# Changes to an antibody Fv against ribosomal protein bS6

The target is small ribosomal subunit protein bS6 from Alphaproteobacteria: MAYYESVLVFRQDLTEPQVKEKAAKFTEIIKELGGNVKSTEFWGLKNLAYVIRKNRKAHYVMLNIELPGEQIAELERRSRIDEDVIRFLNVRVDELATTPSVMMKKNNEEGE

The starting Fv, with heavy (H:) and light (L:) chains each numbered sequentially, is: VH: QITLKESGPTLVKPTQTLTLTCTVSGFSISKMDMHWIRQPPGKALEWLGVILLDGKKEYNAAFMSRLTITKDNSKNQVVLTMNNMDPVDTATYYCAASTAGLGIFYYWGQGTLVTVSS VL: DIQMTQSPSSLSASVGDRVTITCKASQDIENELAWYQQKPGKAPKLLIYLATKRRTGVPDRFSGSGYGTDFTFTISSLQPEDIATYFCQQSEKRPYTFGQGTKLEIK

Every structure and binding outcome here is a prediction, with no experimental measurement behind it.

## Round 1: H:D33L/L:T56K

In the starting Fv, our first reference, H:Asp33 in CDR-H1 hydrogen-bonds to target Tyr50 and rests against it (target residues carry no prefix). L:Thr56 in CDR-L2 hydrogen-bonds to Asn64 and touches Leu96 and Ala97. The H:D33L/L:T56K variant is predicted to associate far less readily than the reference and is dropped.

No reliable pose emerges. Leucine cannot make the aspartate's hydrogen bond, and lysine may be too long for the threonine's site, but we cannot separate the two effects.

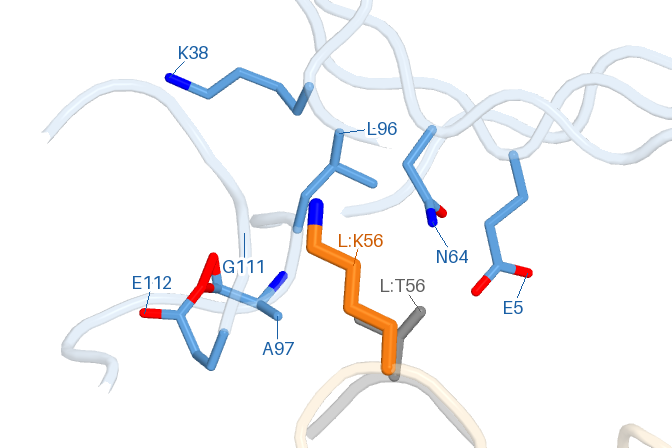
L:T56K, overlaid on the reference pose near Glu5, Asn64, Leu96 and Ala97, with the old side chain gray, the new one orange and target residues blue. Dashes in these pictures mark polar contacts in a single prediction; a bond that most other predictions lack is treated as absent in the text.

## Round 2: H:A100L

H:Ala100 in CDR-H3 makes a backbone hydrogen bond to Tyr60. With leucine there, the binder is expected to bind about as avidly as the reference, so alanine stays. The backbone bond survives, the leucine reaches Arg87, and H:Phe27 meets Leu89, apparently for little net benefit.

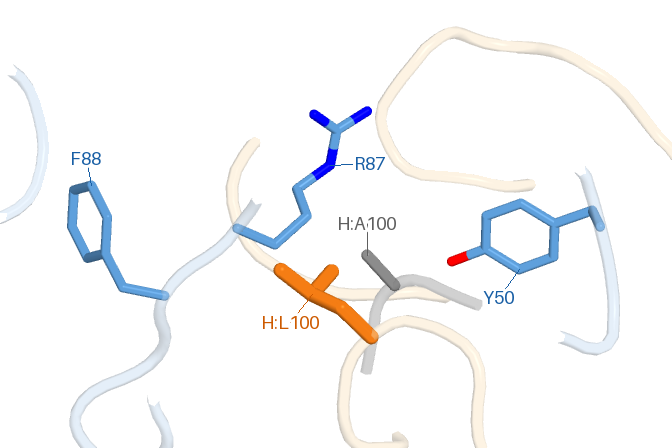
H:A100L beside target Tyr50, Arg87 and Phe88.

## Round 3: H:G101L/L:R94W

H:Gly101 in CDR-H3 uses its backbone to hydrogen-bond with the Ala49 backbone and with Tyr50, while L:Arg94 in CDR-L3 leans on Ala49. Here H:G101L/L:R94W sharply lowers predicted binding, and neither change is kept.

The complex cannot be placed with confidence. A close backbone approach to this target loop plausibly leaves no room for leucine, although the bulky tryptophan could also be responsible.

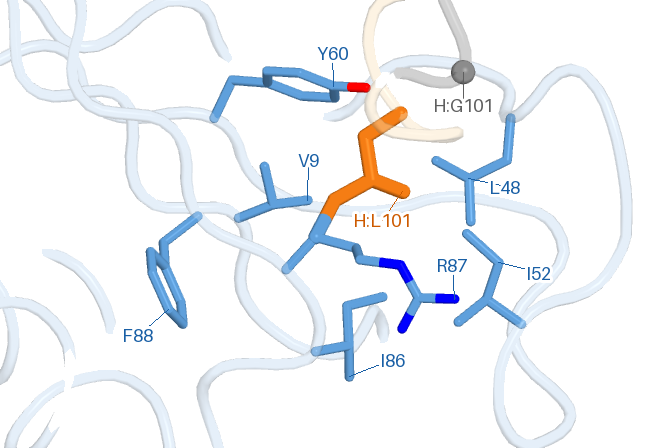
H:G101L among target Leu48, Ile52, Tyr60 and Arg87.

## Round 4: H:K31D/H:D33S

Both changes fall in CDR-H1, where H:Lys31 forms a salt bridge with Glu76 on a target helix and H:Asp33 holds Tyr50. This variant is modelled as associating much less readily than the reference, which stands.

Without a dependable pose, we can only reason from chemistry. Aspartate at H:31 would face a like charge, and serine at H:33 may be too short to reach Tyr50.

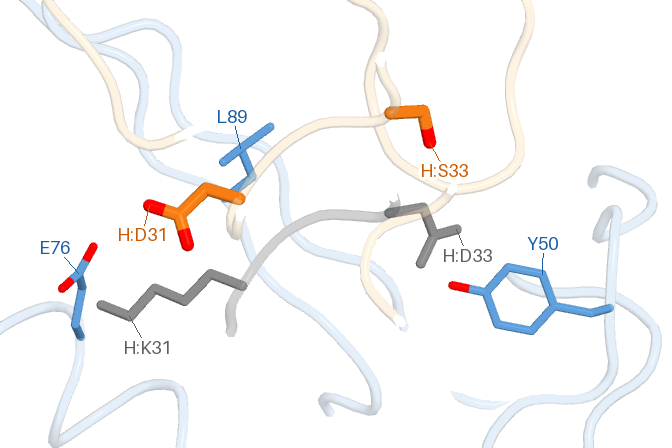
H:K31D/H:D33S with target Tyr50, Glu76 and Leu89.

## Round 5: L:R54N

L:Arg54 in CDR-L2 only grazes Glu41. The binder with L:R54N is expected to bind less avidly than the reference, and arginine is retained. The new pose is uncertain, and so faint a contact does not explain the loss. Perhaps the positive charge helps at a distance, or the arginine supports the loop's shape.

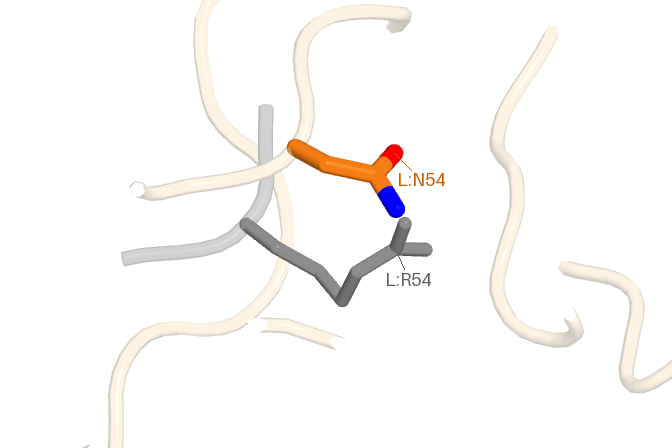
L:R54N, with no target residue near enough to be drawn.

## Round 6: L:Y49R

L:Tyr49, a framework residue next to CDR-L2, hydrogen-bonds to Glu41 and lies against Trp43. Here L:Y49R raises predicted binding, and the variant becomes the reference.

Arginine keeps the Trp43 contact and forms salt bridges with both Glu5 and Glu41. Its flat, charged guanidinium group probably suits this patch of sheet, where an aromatic ring sits beside two carboxylates.

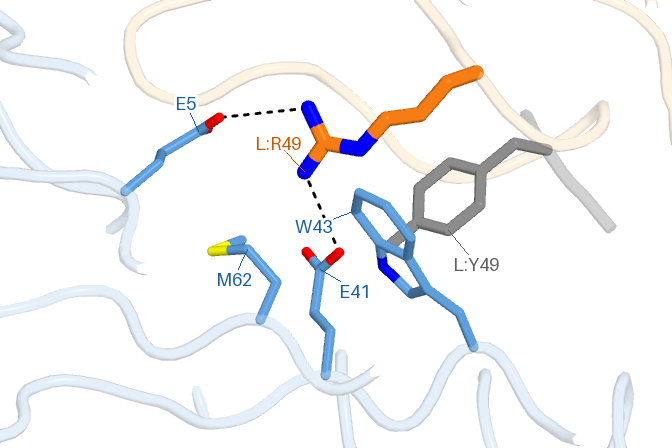
L:Y49R with target Glu5, Glu41, Trp43 and Met62.

## Round 7: L:R55H

L:Arg55 in CDR-L2 brushes Glu5 and Val91. The histidine variant is predicted to associate less readily than the reference and is set aside. Histidine keeps only a marginal contact with Glu5, and the pose moves. A shorter, mostly neutral ring may be a poorer neighbor for this acidic patch.

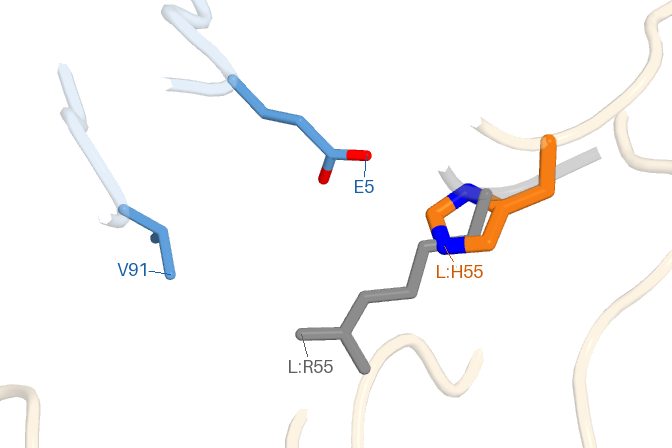
L:R55H near target Glu5 and Val91.

## Round 8: H:A100I

In the current reference, H:Ala100 touches Arg87 as well as bonding to Tyr60 through its backbone. With isoleucine, the binder is expected to bind about as avidly, and the reference is unchanged.

Both contacts persist, while H:Thr99 loses touch with Leu89. Taken with the leucine result, this suggests that the position works mainly through its main chain and tolerates extra aliphatic bulk.

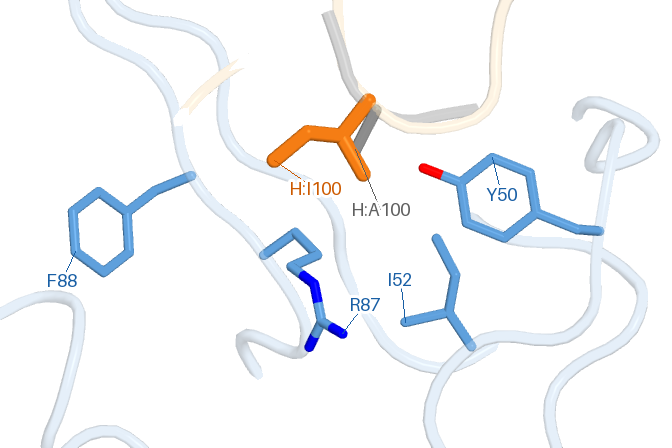
H:A100I beside target Tyr50, Ile52, Arg87 and Phe88.

## Round 9: H:Y106L

H:Tyr106 in CDR-H3 sits against Val91. Here H:Y106L lowers computed binding, so tyrosine stays.

Leucine finds no lasting contact with the target, and L:Thr56 lets go of Leu96. A new salt bridge from L:Arg55 to Glu5 evidently does not compensate. The likely trouble is that leucine lacks the ring's reach toward the sheet.

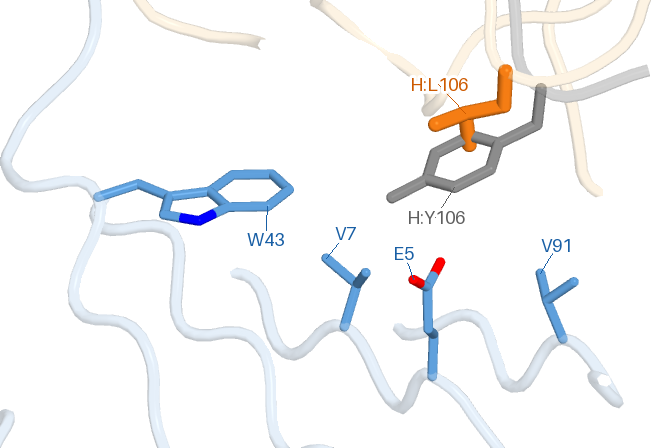
H:Y106L with target Glu5, Val7, Trp43 and Val91.

## Round 10: L:R55K

Lysine now replaces L:Arg55, which lies at the fringe of Glu5 and Val91. The variant is predicted to associate more readily than the reference and takes its place, carrying L:Y49R/L:R55K forward.

The lysine itself only skims Glu5 and Val93. Elsewhere H:Tyr106 gains a hydrogen bond to Glu5, while H:Thr99 leaves Leu89 and L:Arg94 stops leaning on Ala49. The benefit may be indirect: lysine keeps the charge that histidine largely lacks, and its slimmer tip could let its neighbors settle.

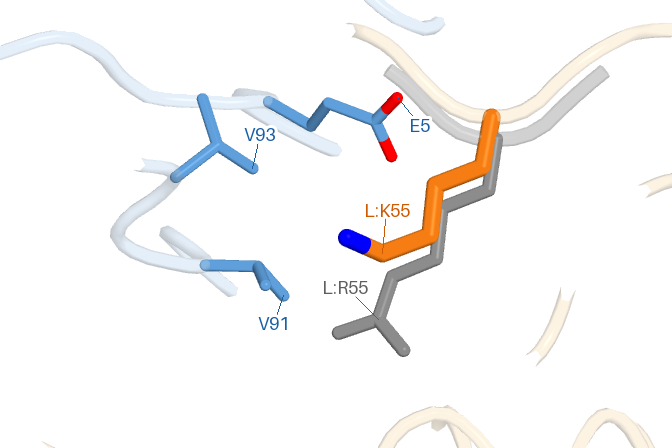
L:R55K near target Glu5, Val91 and Val93.

## Round 11: L:R49Y

This change restores tyrosine where L:Arg49 bridges Glu5 and Glu41 and touches Trp43. The binder is expected to bind far less avidly than the reference, and arginine remains.

Tyrosine again contacts Glu41 and Trp43, but one hydrogen bond replaces two salt bridges. H:Tyr106 loses Glu5 and Val91, and H:Leu53 loses Arg87, although L:Glu32 gains packing with Lys46 and L:Arg94 with Ala49. The arginine thus appears to support heavy-chain contacts as well as making its own.

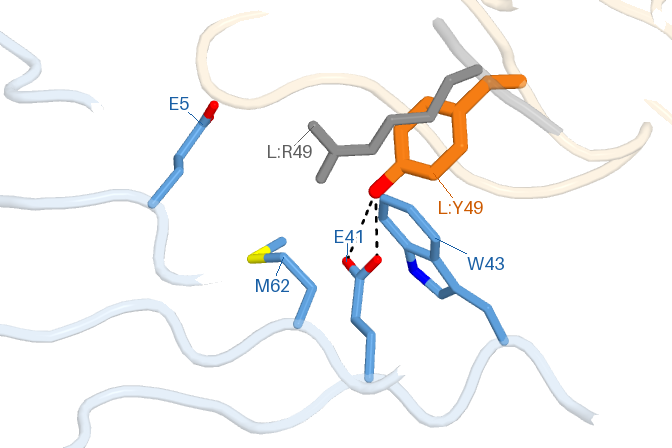
L:R49Y with target Glu5, Glu41, Trp43 and Met62.

## Round 12: H:D33F/L:T56R

H:Asp33 still holds Tyr50, and L:Thr56 now hydrogen-bonds to Glu5 and Asn64 while nestling against Glu5 and Val93. Here H:D33F/L:T56R greatly lowers predicted binding, and the pair is discarded.

Phenylalanine touches Tyr50 without a hydrogen bond. Arginine touches Asn64, loses the threonine's bonds and brings its charge close to Lys38. The pose shifts, breaking the bonds from H:Gly101 to Tyr50 and from H:Tyr106 to Glu5. Both sites seem to suit small polar residues, though either change could dominate.

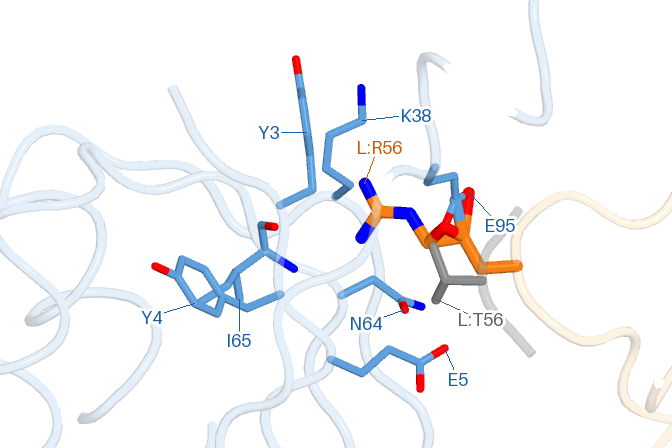
L:T56R among target Glu5, Lys38 and Asn64.

## Round 13: H:G101Y/L:N31Q

H:Gly101 has its backbone bonds to Ala49 and Tyr50, and L:Asn31 in CDR-L1 hydrogen-bonds to Lys46. The H:G101Y/L:N31Q variant is modelled as associating far less readily, leaving the reference in place.

The tyrosine bonds to Tyr50 and Arg87 and lies against both and Ile52, but the glycine's backbone bonds disappear. H:Asp33 also loses Tyr50, H:Leu53 loses Arg87, and the glutamine merely grazes Trp43 and Lys46. The ring's contacts probably come at the expense of better ones, though the lost Lys46 bond may contribute.

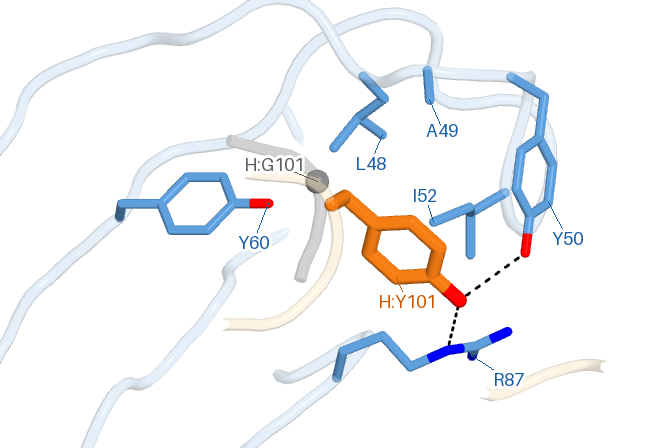
H:G101Y among target Ala49, Tyr50, Ile52 and Arg87.

## Round 14: H:Y106L

This change returns with L:Lys55 present, and H:Tyr106 now bonds to Glu5 besides touching Val91. The leucine variant is expected to bind less avidly than the reference and is not kept. Leucine has no hydroxyl for Glu5 and scarcely reaches Val91. Since it also fares worse in round 9, before that hydrogen bond appears, lost packing is the likelier common cause.

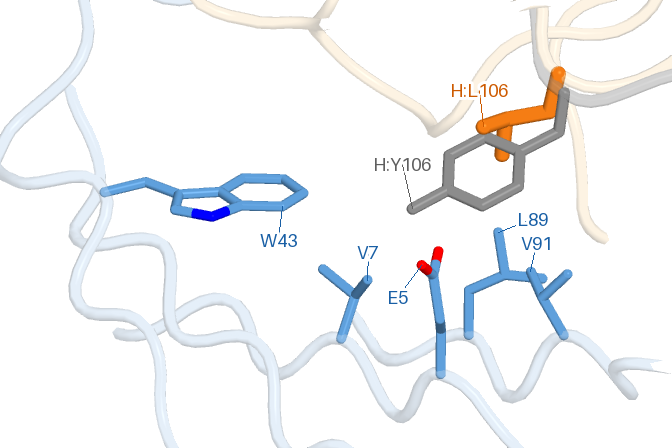
H:Y106L with target Glu5, Leu89 and Val91.

## Round 15: H:M32Q/H:G101Y

H:Met32 in CDR-H1 rests on Leu89, and H:Gly101 bonds to the loop at Ala49 and Tyr50. Here H:M32Q/H:G101Y lowers computed binding steeply, and the reference holds.

Glutamine makes little contact with Leu89. The tyrosine lodges among Leu48, Tyr50, Ile52 and Arg87 and bonds to Arg87, but the backbone bonds vanish again and the pose moves. Every bulky replacement of H:Gly101 so far accompanies a large loss, which implicates the position without isolating it.

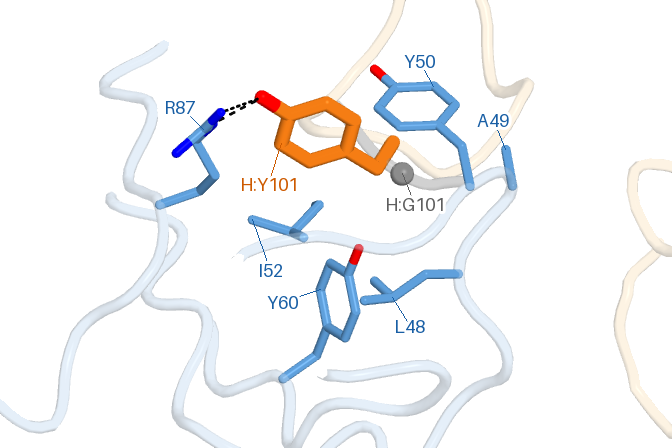
H:G101Y beside target Leu48, Tyr50, Ile52 and Arg87.

## Round 16: H:Y106L/L:R49Y

H:Tyr106 and L:Arg49 both engage Glu5; the first also touches Val91, and the second Glu41 and Trp43. The double variant is predicted to associate far less readily than the reference and is dropped.

Leucine makes no stable contact, while tyrosine keeps Trp43 and a hydrogen bond to Glu41. L:Thr56 loses part of its hold on Glu5 and its contact with Val93. L:Lys55 picks up a salt bridge to Glu5, apparently too little to offset two changes that are each unfavorable alone.

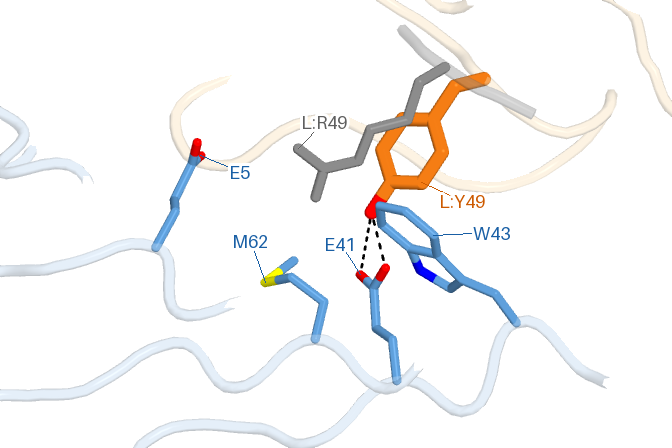
L:R49Y near target Glu5, Glu41, Trp43 and Met62.

## Round 17: H:E58L/H:Y107L

H:Glu58 in CDR-H2 has no persistent contact with the target, and H:Tyr107 in CDR-H3 touches Val91. With leucine at both, the binder is expected to bind more avidly and becomes the reference.

Neither leucine steadily engages the target. Instead H:Phe27 and H:Tyr106 meet Leu89 as H:Met32 leaves it, and H:Tyr106 gives up its bond to Glu5. Repacking around Leu89 may account for the gain, but the contacts offer no clear explanation, and neither change can be credited alone.

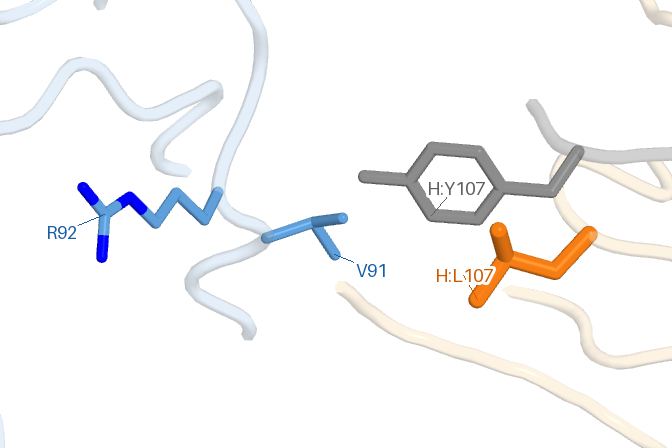
H:Y107L near target Val91 and Arg92.

## Round 18: L:R49K

In this reference, L:Arg49 forms a salt bridge with Glu5 and lies against Trp43. Here L:R49K lowers predicted binding, so arginine is kept.

Lysine still touches Trp43 but pairs with Glu41 instead. H:Tyr106 loses Leu89 and Val91, L:Thr56 loses Val93, and H:Met32 returns to Leu89. Charge alone seems insufficient, since lysine, like tyrosine, misses the link to Glu5 that the broader guanidinium provides.

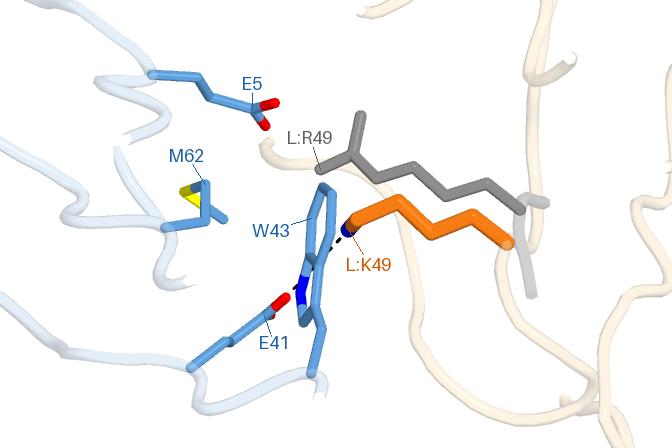
L:R49K with target Glu5, Glu41, Trp43 and Met62.

## The design with H:E58L/H:Y107L/L:Y49R/L:R55K

The best design overall comes from round 17. It is predicted to bind far better than the starting Fv, and its interface is modelled with confidence.

Its sequence is: VH: QITLKESGPTLVKPTQTLTLTCTVSGFSISKMDMHWIRQPPGKALEWLGVILLDGKKLYNAAFMSRLTITKDNSKNQVVLTMNNMDPVDTATYYCAASTAGLGIFYLWGQGTLVTVSS VL: DIQMTQSPSSLSASVGDRVTITCKASQDIENELAWYQQKPGKAPKLLIRLATKRKTGVPDRFSGSGYGTDFTFTISSLQPEDIATYFCQQSEKRPYTFGQGTKLEIK

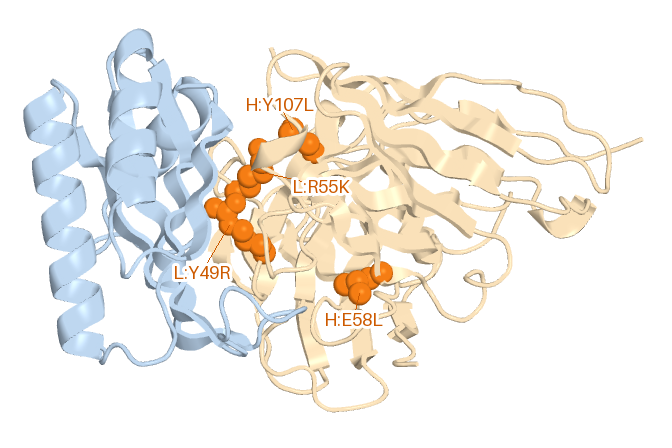
The whole final complex, with the target pale blue, the binder pale orange and the side chains that differ from the start as orange spheres.

On the light chain, the predictions favor arginine over tyrosine or lysine at L:49, where it meets Glu5 and Trp43. They prefer arginine to asparagine at L:54, and lysine to arginine or histidine at L:55. Paired changes suggest, less firmly, keeping a small hydrogen-bonding residue at L:56 for Glu5 and Asn64, and avoiding long cations there, near Lys38. In the final model, L:Leu50 and L:Lys53 also cover Trp43, L:Asn31 and L:Glu32 hold Lys46, and L:Arg94 bonds to the Ala49 backbone.

On the heavy chain, the predictions favor an aromatic ring's reach at H:106, where tyrosine meets Leu89 and Val91, along with the leucine pair at H:58 and H:107. Hydrophobic contacts from H:Phe27, H:Leu52, H:Leu53 and H:Leu102 fill out the modelled interface, while extra bulk at H:100 brings no predicted gain. The paired changes point toward glycine at H:101 and aspartate at H:33 for the Tyr50 loop, and a positive charge at H:31 opposite Glu76. Variants that give up those close polar bonds fare poorly in the predictions, even when a larger side chain touches more of the target.